User: The target is a bacterial CdiI immunity protein domain-containing protein.

Target sequence: MSDVLALLDVFHRARDLVARPGNDFAWSSWRDGDHALEEIDAIILRLQRGEIPARQAMSILFAPTGPMQELSLSSGWGNRFLGLAEEFDAAIGDAP

Starting minibinder: SKKYELAEKLIEEARKLISPEDADELEEYLKKKIEENPEITEEELKKKFEFVLKVMKIMEANQ

Co-folded model of the target and the binder:
Amino acid sequence: MSDVLALLDVFHRARDLVARPGNDFAWSSWRDGDHALEEIDAIILRLQRGEIPARQAMSILFAPTGPMQELSLSSGWGNRFLGLAEEFDAAIGDAP
Amino acid sequence: SKKYELAEKLIEEARKLISPEDADELEEYLKKKIEENPEITEEELKKKFEFVLKVMKIMEANQ
Repeated sequence: MSDVLALLDVFHRARDLVARPGNDFAWSSWRDGDHALEEIDAIILRLQRGEIPARQAMSILFAPTGPMQELSLSSGWGNRFLGLAEEFDAAIGDAP
Repeated sequence: SKKYELAEKLIEEARKLISPEDADELEEYLKKKIEENPEITEEELKKKFEFVLKVMKIMEANQ
């Protein structure tokens, strides 16, 4: 069962990291910071309404080979990404 | 090339630690990184490998 409040916390913290000045988007799959924030904000908006987006739509942002992982490594916050990925996995739970 | 050979050796070790599906994904990822940046150093390639492997191990442990 997915925990909406925990998911909101995870995505808000991810948004804060992505929104920081100085992120290096040159090596990530995201075109730029605005597109990255659009994806995260769409998820946050749905969670704020009490909706749980499709598991895959949320999981792709935390994929081990995905754009947030790439951004975190190129921008120096890889350790924080690891913590967020762990918390995301716990918050999403054993959802079908 | 020497970087593709390194990638093969790294993936051989990863298959001992993570699922076959994740190892295949990591292999595809490394090959893509070499293709996208042929001037990538062996050090940078290893850095990307180790970080993605660490993320995969964490996610598998939580399943």

Model: All structures and outcomes here are computed predictions, not measurements.

User: Would mutating the binder's tyrosine 29 to arginine and valine 52 to tyrosine raise or lower predicted binding?

Model: Tyr29 touches target Thr65 and hydrogen-bonds to Glu70, while Val52 rests on target Pro64. The pair lowers predicted binding sharply, and no reliable complex emerges. Losing one ring or crowding in another could be responsible.

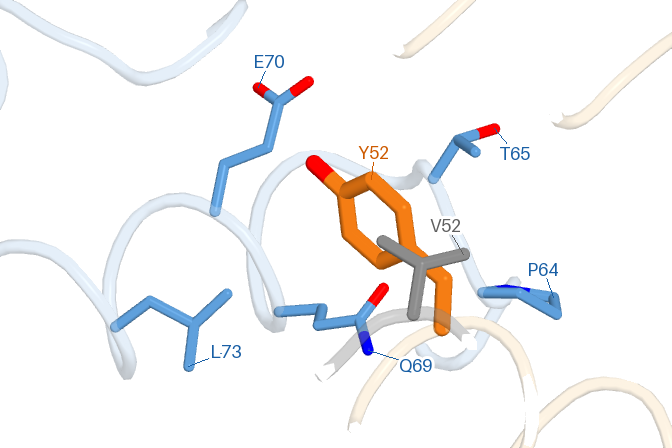
Valine 52 to tyrosine (old side chain gray, new orange), with target Pro64, Thr65, Gln69, Glu70 and Leu73 in blue. Each close-up shows one of several predicted models, with close polar atoms joined by dashes; the text counts only contacts that most of the models share.

User: Are lysine 48 to isoleucine, valine 52 to leucine, lysine 57 to glutamate and methionine 59 to lysine likely to be harmful together?

Model: In binder helix 3, Lys48 grazes target Leu73, Val52 and Met59 meet target Pro64, and Lys57 has no lasting partner. Yes, the mutant is predicted to be very harmful. Its placement is uncertain, so contacts cannot explain why.

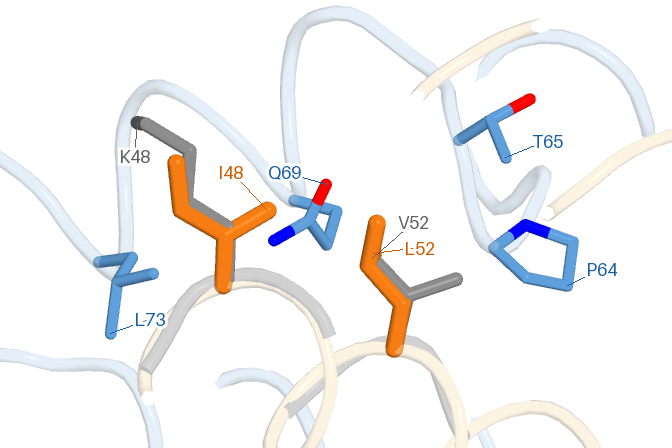
Valine 52 to leucine and lysine 48 to isoleucine, overlaid near target Pro64, Thr65, Gln69 and Leu73.

User: Is the methionine 56 to phenylalanine mutant expected to lose affinity?

Model: Met56, in helix 3, touches target Pro64. No, predicted affinity rises greatly, and this mutant becomes the template for further mutations. Phe56 covers target Pro64 and Thr65, probably because a flat, rigid ring suits that loop. Binder Lys48 also gains a salt bridge to target Glu70, and Met59 shifts from target Pro64 to Ala85.

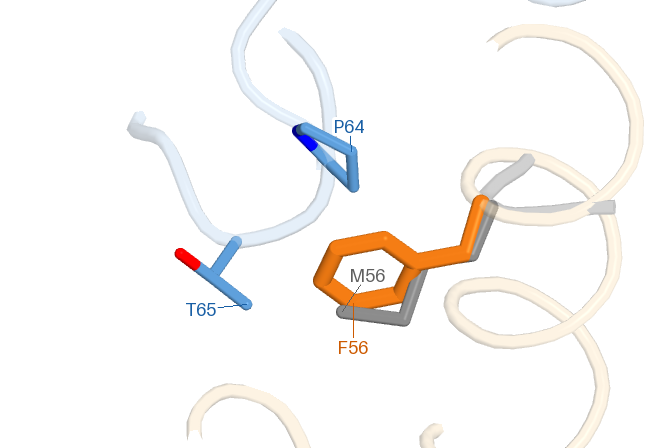
Methionine 56 to phenylalanine, beside target Pro64 and Thr65.

User: Does modelled binding drop with tyrosine 29 to leucine, lysine 33 to tyrosine, lysine 48 to tyrosine and valine 52 to serine?

Model: Tyr29 and both lysines bond with target Glu70, the lysines also touch target Trp27, and Val52 meets target Pro64 and Gln69. Yes, predicted binding drops steeply, with no dependable pose. Removing three partners of one carboxylate is a plausible cause.

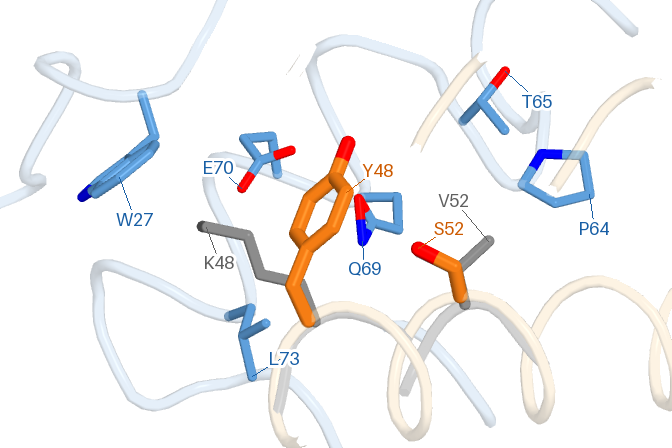
Lysine 48 to tyrosine and valine 52 to serine, overlaid near target Trp27, Pro64, Gln69 and Glu70.

User: Is tyrosine 29 to arginine alone worse than the template?

Model: From helix 2, Tyr29 lies against target Thr65 and hydrogen-bonds to Glu70. Yes, predicted binding is far worse, and the binder finds no convincing placement. Although arginine could pair with glutamate, this site apparently prefers tyrosine's shape and hydroxyl.

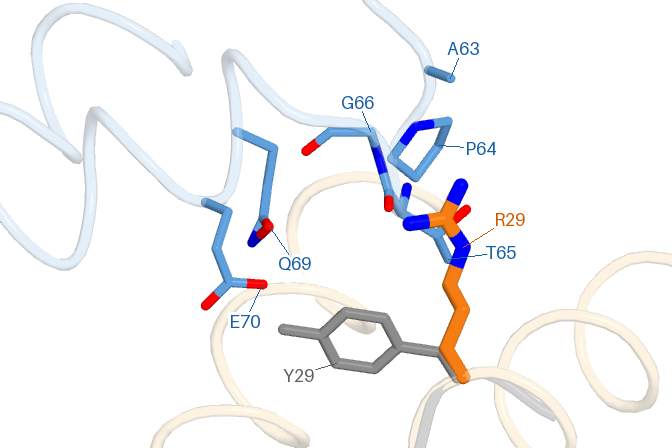
Tyrosine 29 to arginine, overlaid near target Thr65, Gln69 and Glu70.

User: Verdict on tyrosine 29 to valine with isoleucine 58 to leucine?

Model: Tyr29 spans target Thr65 and Glu70, and Ile58 sits against target Leu82 and Glu86. The prediction is strongly detrimental, with no settled pose. Valine probably cannot replace tyrosine's reach or hydrogen bond, though Leu58 may contribute.

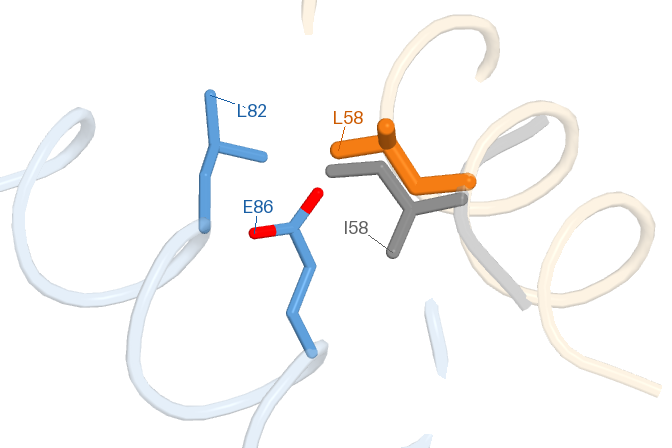
Isoleucine 58 to leucine, overlaid near target Leu82 and Glu86.

User: Would valine 52 to leucine with methionine 59 to arginine raise or lower predicted binding?

Model: Val52 contacts target Pro64 and Gln69, and Met59 contacts target Phe62 and Ala85. The mutations are expected to lower it. Arg59 bonds to the target's Phe62 backbone and Asp89, but Leu52 moves from target Pro64 to Thr65, and binder Lys48 loses its salt bridge. The larger leucine may fit poorly.

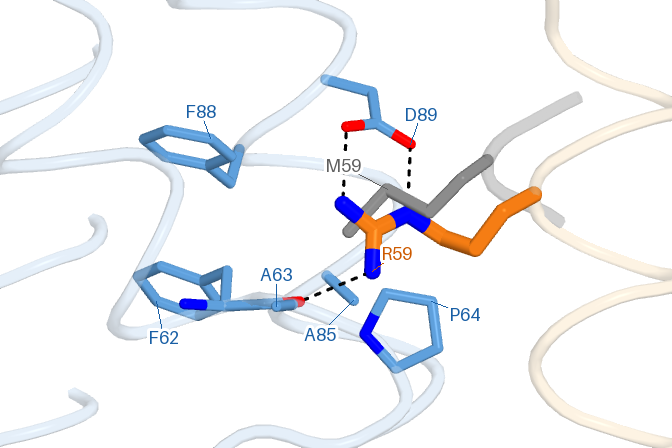
Methionine 59 to arginine, with target Phe62, Ala85 and Asp89.

User: Are glutamate 25 to phenylalanine, lysine 47 to serine, valine 55 to alanine and isoleucine 58 to phenylalanine likely to be harmful?

Model: Glu25 hydrogen-bonds to target Thr65, Lys47 touches target Leu73, Val55 meets target Pro64 and Phe81, and Ile58 meets target Leu82 and Glu86. Yes, they are predicted to be very harmful. No trustworthy complex is modelled, perhaps because a hydrogen bond and nonpolar packing disappear together.

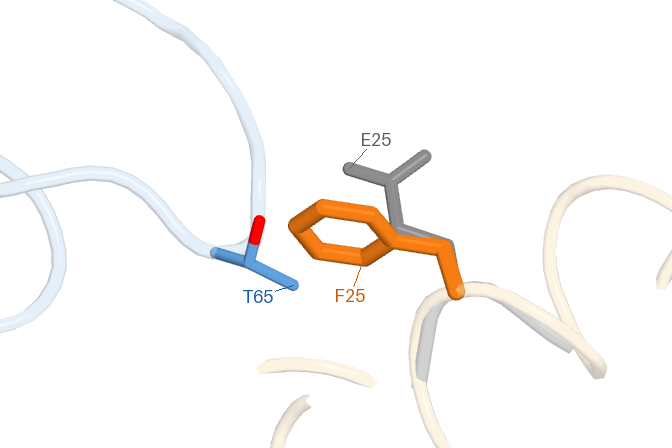
Glutamate 25 to phenylalanine, overlaid near target Thr65.

User: Is computed affinity lost with lysine 33 to glutamine, asparagine 37 to histidine, isoleucine 40 to leucine and lysine 54 to threonine?

Model: The first three touch target Trp27, with Lys33 also bonding to its backbone and to target Glu70. Lys54 touches target Leu82. Yes, predicted affinity falls. His37, Leu40 and Thr54 keep their partners, but the shorter, uncharged Gln33 scarcely reaches either of its own, making it the likeliest cause.

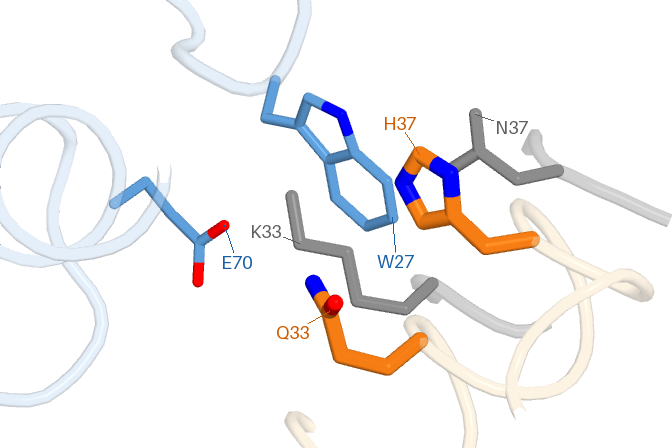
Lysine 33 to glutamine and asparagine 37 to histidine, with target Trp27 and Glu70.

User: Does predicted binding go down after glutamate 25 to glutamine, lysine 33 to glutamate, phenylalanine 51 to asparagine and phenylalanine 56 to isoleucine?

Model: Glu25 and Phe56 meet target Thr65, Lys33 pairs with target Glu70, and Phe51 nestles among target Gln69, Leu73, Gly78, Phe81 and Leu82. Yes, computed binding falls a long way, leaving no clear pose. Charge repulsion and the loss of two rings could both matter.

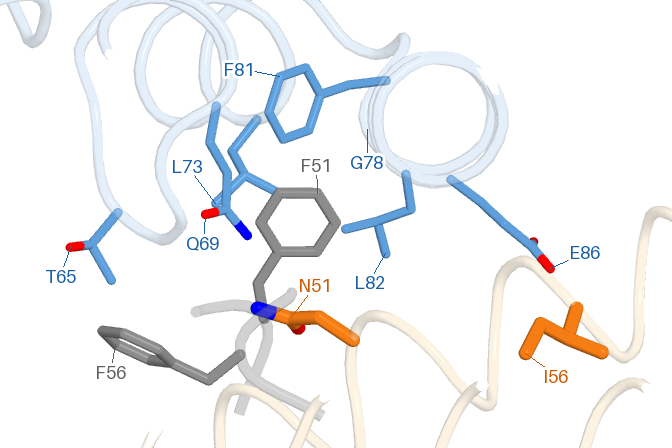
Phenylalanine 51 to asparagine and phenylalanine 56 to isoleucine, with target Thr65, Leu73, Phe81 and Leu82.

User: Is asparagine 37 to histidine with methionine 59 to arginine worse than the template?

Model: Asn37, in a binder loop, touches target Trp27, and Met59 lies on target Phe62 and Ala85. No, it is predicted to be far better and becomes the template. His37 stays on Trp27. Arg59 keeps Ala85 while adding a hydrogen bond to the Phe62 backbone and a salt bridge to target Asp89, and binder Asn62 bonds to target Glu86. These polar links may explain the gain, but each mutation also appears in a losing mutant, and neither is tested alone.

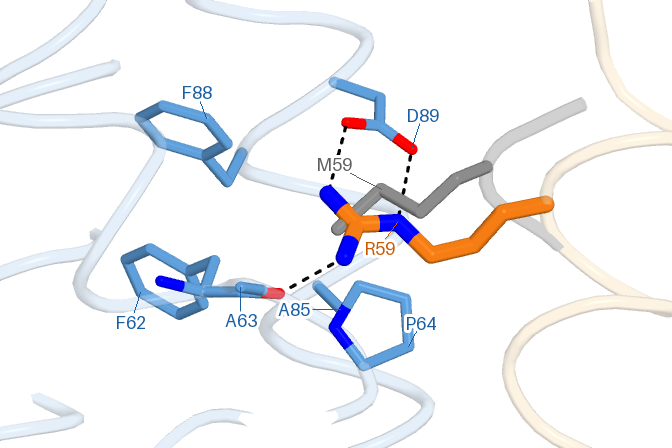
Methionine 59 to arginine, among target Phe62, Ala85, Phe88 and Asp89.

User: Verdict on histidine 37 to valine with isoleucine 58 to phenylalanine?

Model: His37 touches target Trp27, and Ile58 touches target Leu82 and Glu86. The prediction is detrimental. Both replacements keep those partners, but binder Asn62 loses its bond to Glu86, possibly displaced by the bulky ring one turn away.

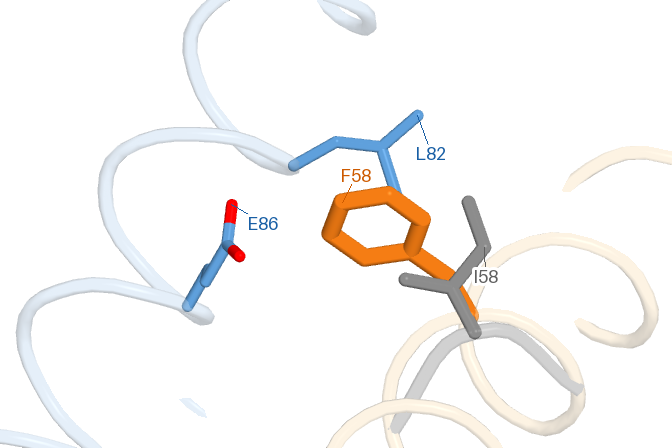
Isoleucine 58 to phenylalanine, with target Leu82 and Glu86.

User: Would glutamate 25 to tyrosine with phenylalanine 51 to asparagine raise or lower predicted binding?

Model: Glu25 bonds to target Thr65, and Phe51 sits between target Gln69, Leu73, Gly78 and Leu82. Binding is expected to be much lower. Tyr25 only brushes Thr65, and Asn51 retains just Leu73, suggesting that both patches weaken.

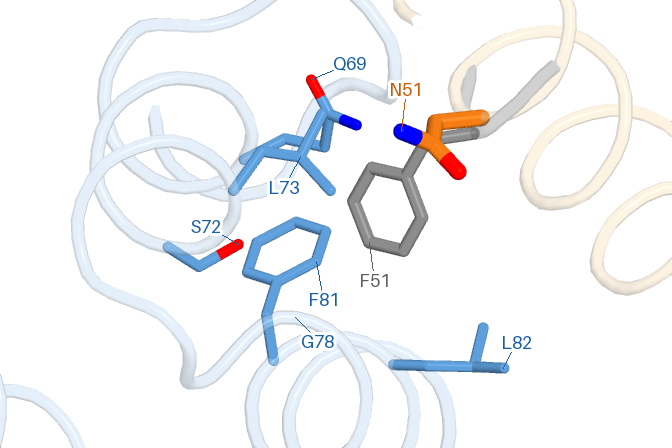
Phenylalanine 51 to asparagine, with target Gln69, Leu73, Gly78 and Leu82.

User: Is phenylalanine 51 to lysine likely to be harmful by itself?

Model: Phe51 occupies that same largely nonpolar pocket. Yes, the mutation is predicted to be very harmful. Lys51 reaches only target Leu73, and binder Lys47 and Val55 lose target Leu73 and Phe81, respectively. Like asparagine, lysine seems unable to replace a broad hydrophobic ring.

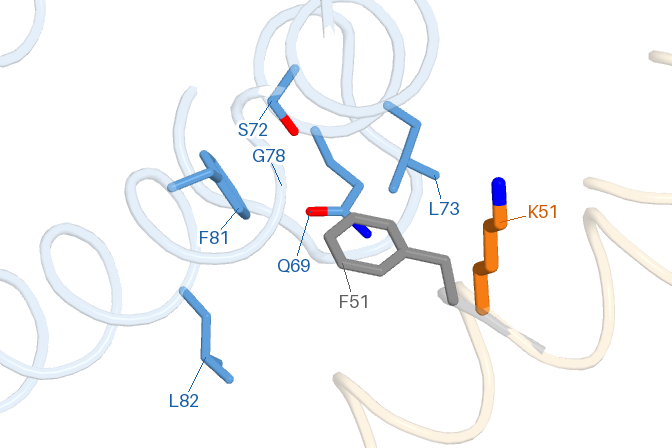
Phenylalanine 51 to lysine, with target Gln69, Leu73, Phe81 and Leu82.

User: Is modelled affinity lost with glutamate 44 to lysine, lysine 47 to glutamate, lysine 48 to isoleucine and isoleucine 58 to valine?

Model: Glu44 and Lys48 touch target Trp27, and Lys48 also pairs with target Glu70. Lys47 meets target Leu73, and Ile58 meets target Leu82 and Glu86. No, predicted affinity improves, making this the template. Ile48 gives up Glu70, but the other partners remain. Binder Tyr29 adds a hydrogen bond to target Gln69, and Phe51 regains target Phe81. Isoleucine may suit the tryptophan's nonpolar face, though no single mutation can be credited.

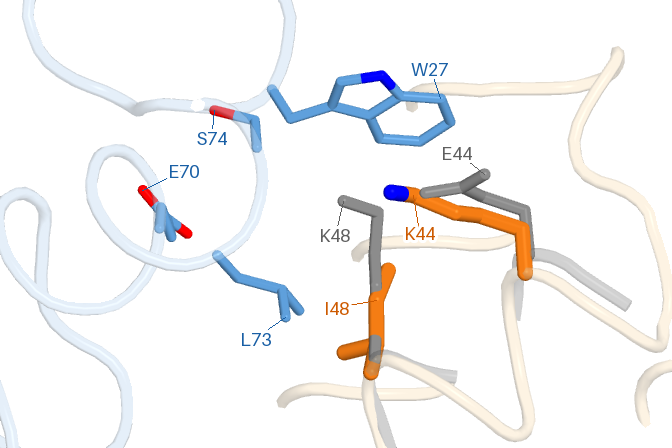
Lysine 48 to isoleucine and glutamate 44 to lysine, with target Trp27, Glu70 and Leu73.

User: Does predicted binding drop after glutamate 25 to leucine, tyrosine 29 to phenylalanine, valine 55 to serine and arginine 59 to methionine?

Model: Glu25 bonds to target Thr65, Tyr29 to target Gln69 and Glu70, and Arg59 to target Phe62 and Asp89. Val55 touches target Pro64, Phe81 and Leu82. Yes, modelled binding drops heavily. Those polar bonds vanish, and Ser55 trades Phe81 and Leu82 for a hydrogen bond to Gln69, apparently too little compensation.

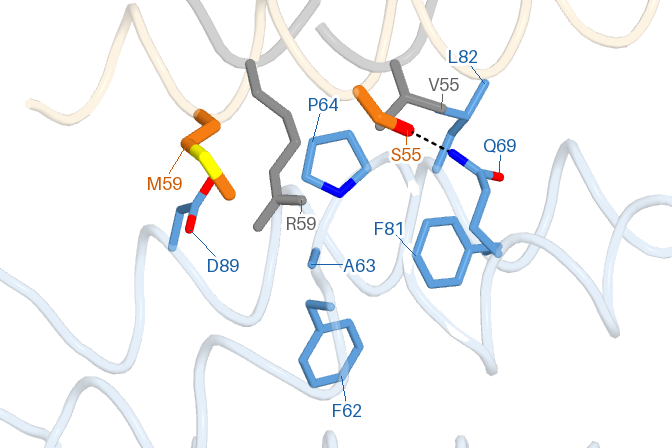
Valine 55 to serine and arginine 59 to methionine, with target Phe62, Pro64, Gln69, Phe81 and Asp89.

User: Is glutamate 12 to lysine worse than the template?

Model: Glu12, in helix 1, has no stable target contact. No, predicted binding is about equivalent, and the template stays. Lys12 also finds no partner, which probably explains why the charge reversal is tolerated.

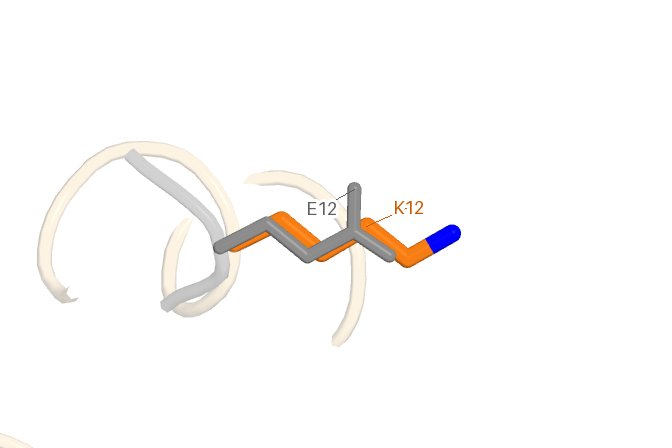
Glutamate 12 to lysine, with no target residue near enough to draw.

User: Which design is best overall, and what does this target want?

Model: The template carrying His37, Lys44, Glu47, Ile48, Phe56, Val58 and Arg59 has a confidently modelled interface and is predicted to bind far better than the start.

Its sequence: SKKYELAEKLIEEARKLISPEDADELEEYLKKKIEEHPEITEEKLKEIFEFVLKVFKVREANQ

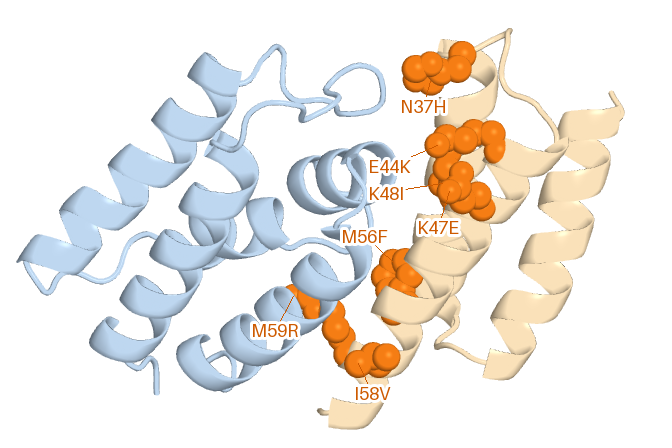
The final complex, with the target pale blue, the binder pale orange and mutated side chains as orange spheres.

The predictions favor a nonpolar center on binder helix 3: Phe51 in the pocket by target Leu73 and Phe81, Phe56 over target Pro64 and Thr65, and compact valines at 52 and 55. Around it, they favor polar partners: Glu25 for target Thr65, Tyr29 and Lys33 for target Glu70, and Arg59 for the target's Phe62 backbone and Asp89. Binder His37, Ile40, Lys44 and Ile48 surround target Trp27.

The clearest things to avoid are arginine at binder position 29 and lysine at 51. Combined mutants also argue, less directly, against replacing Glu25, Lys33, Val52 or Val55, or placing a large ring at 58.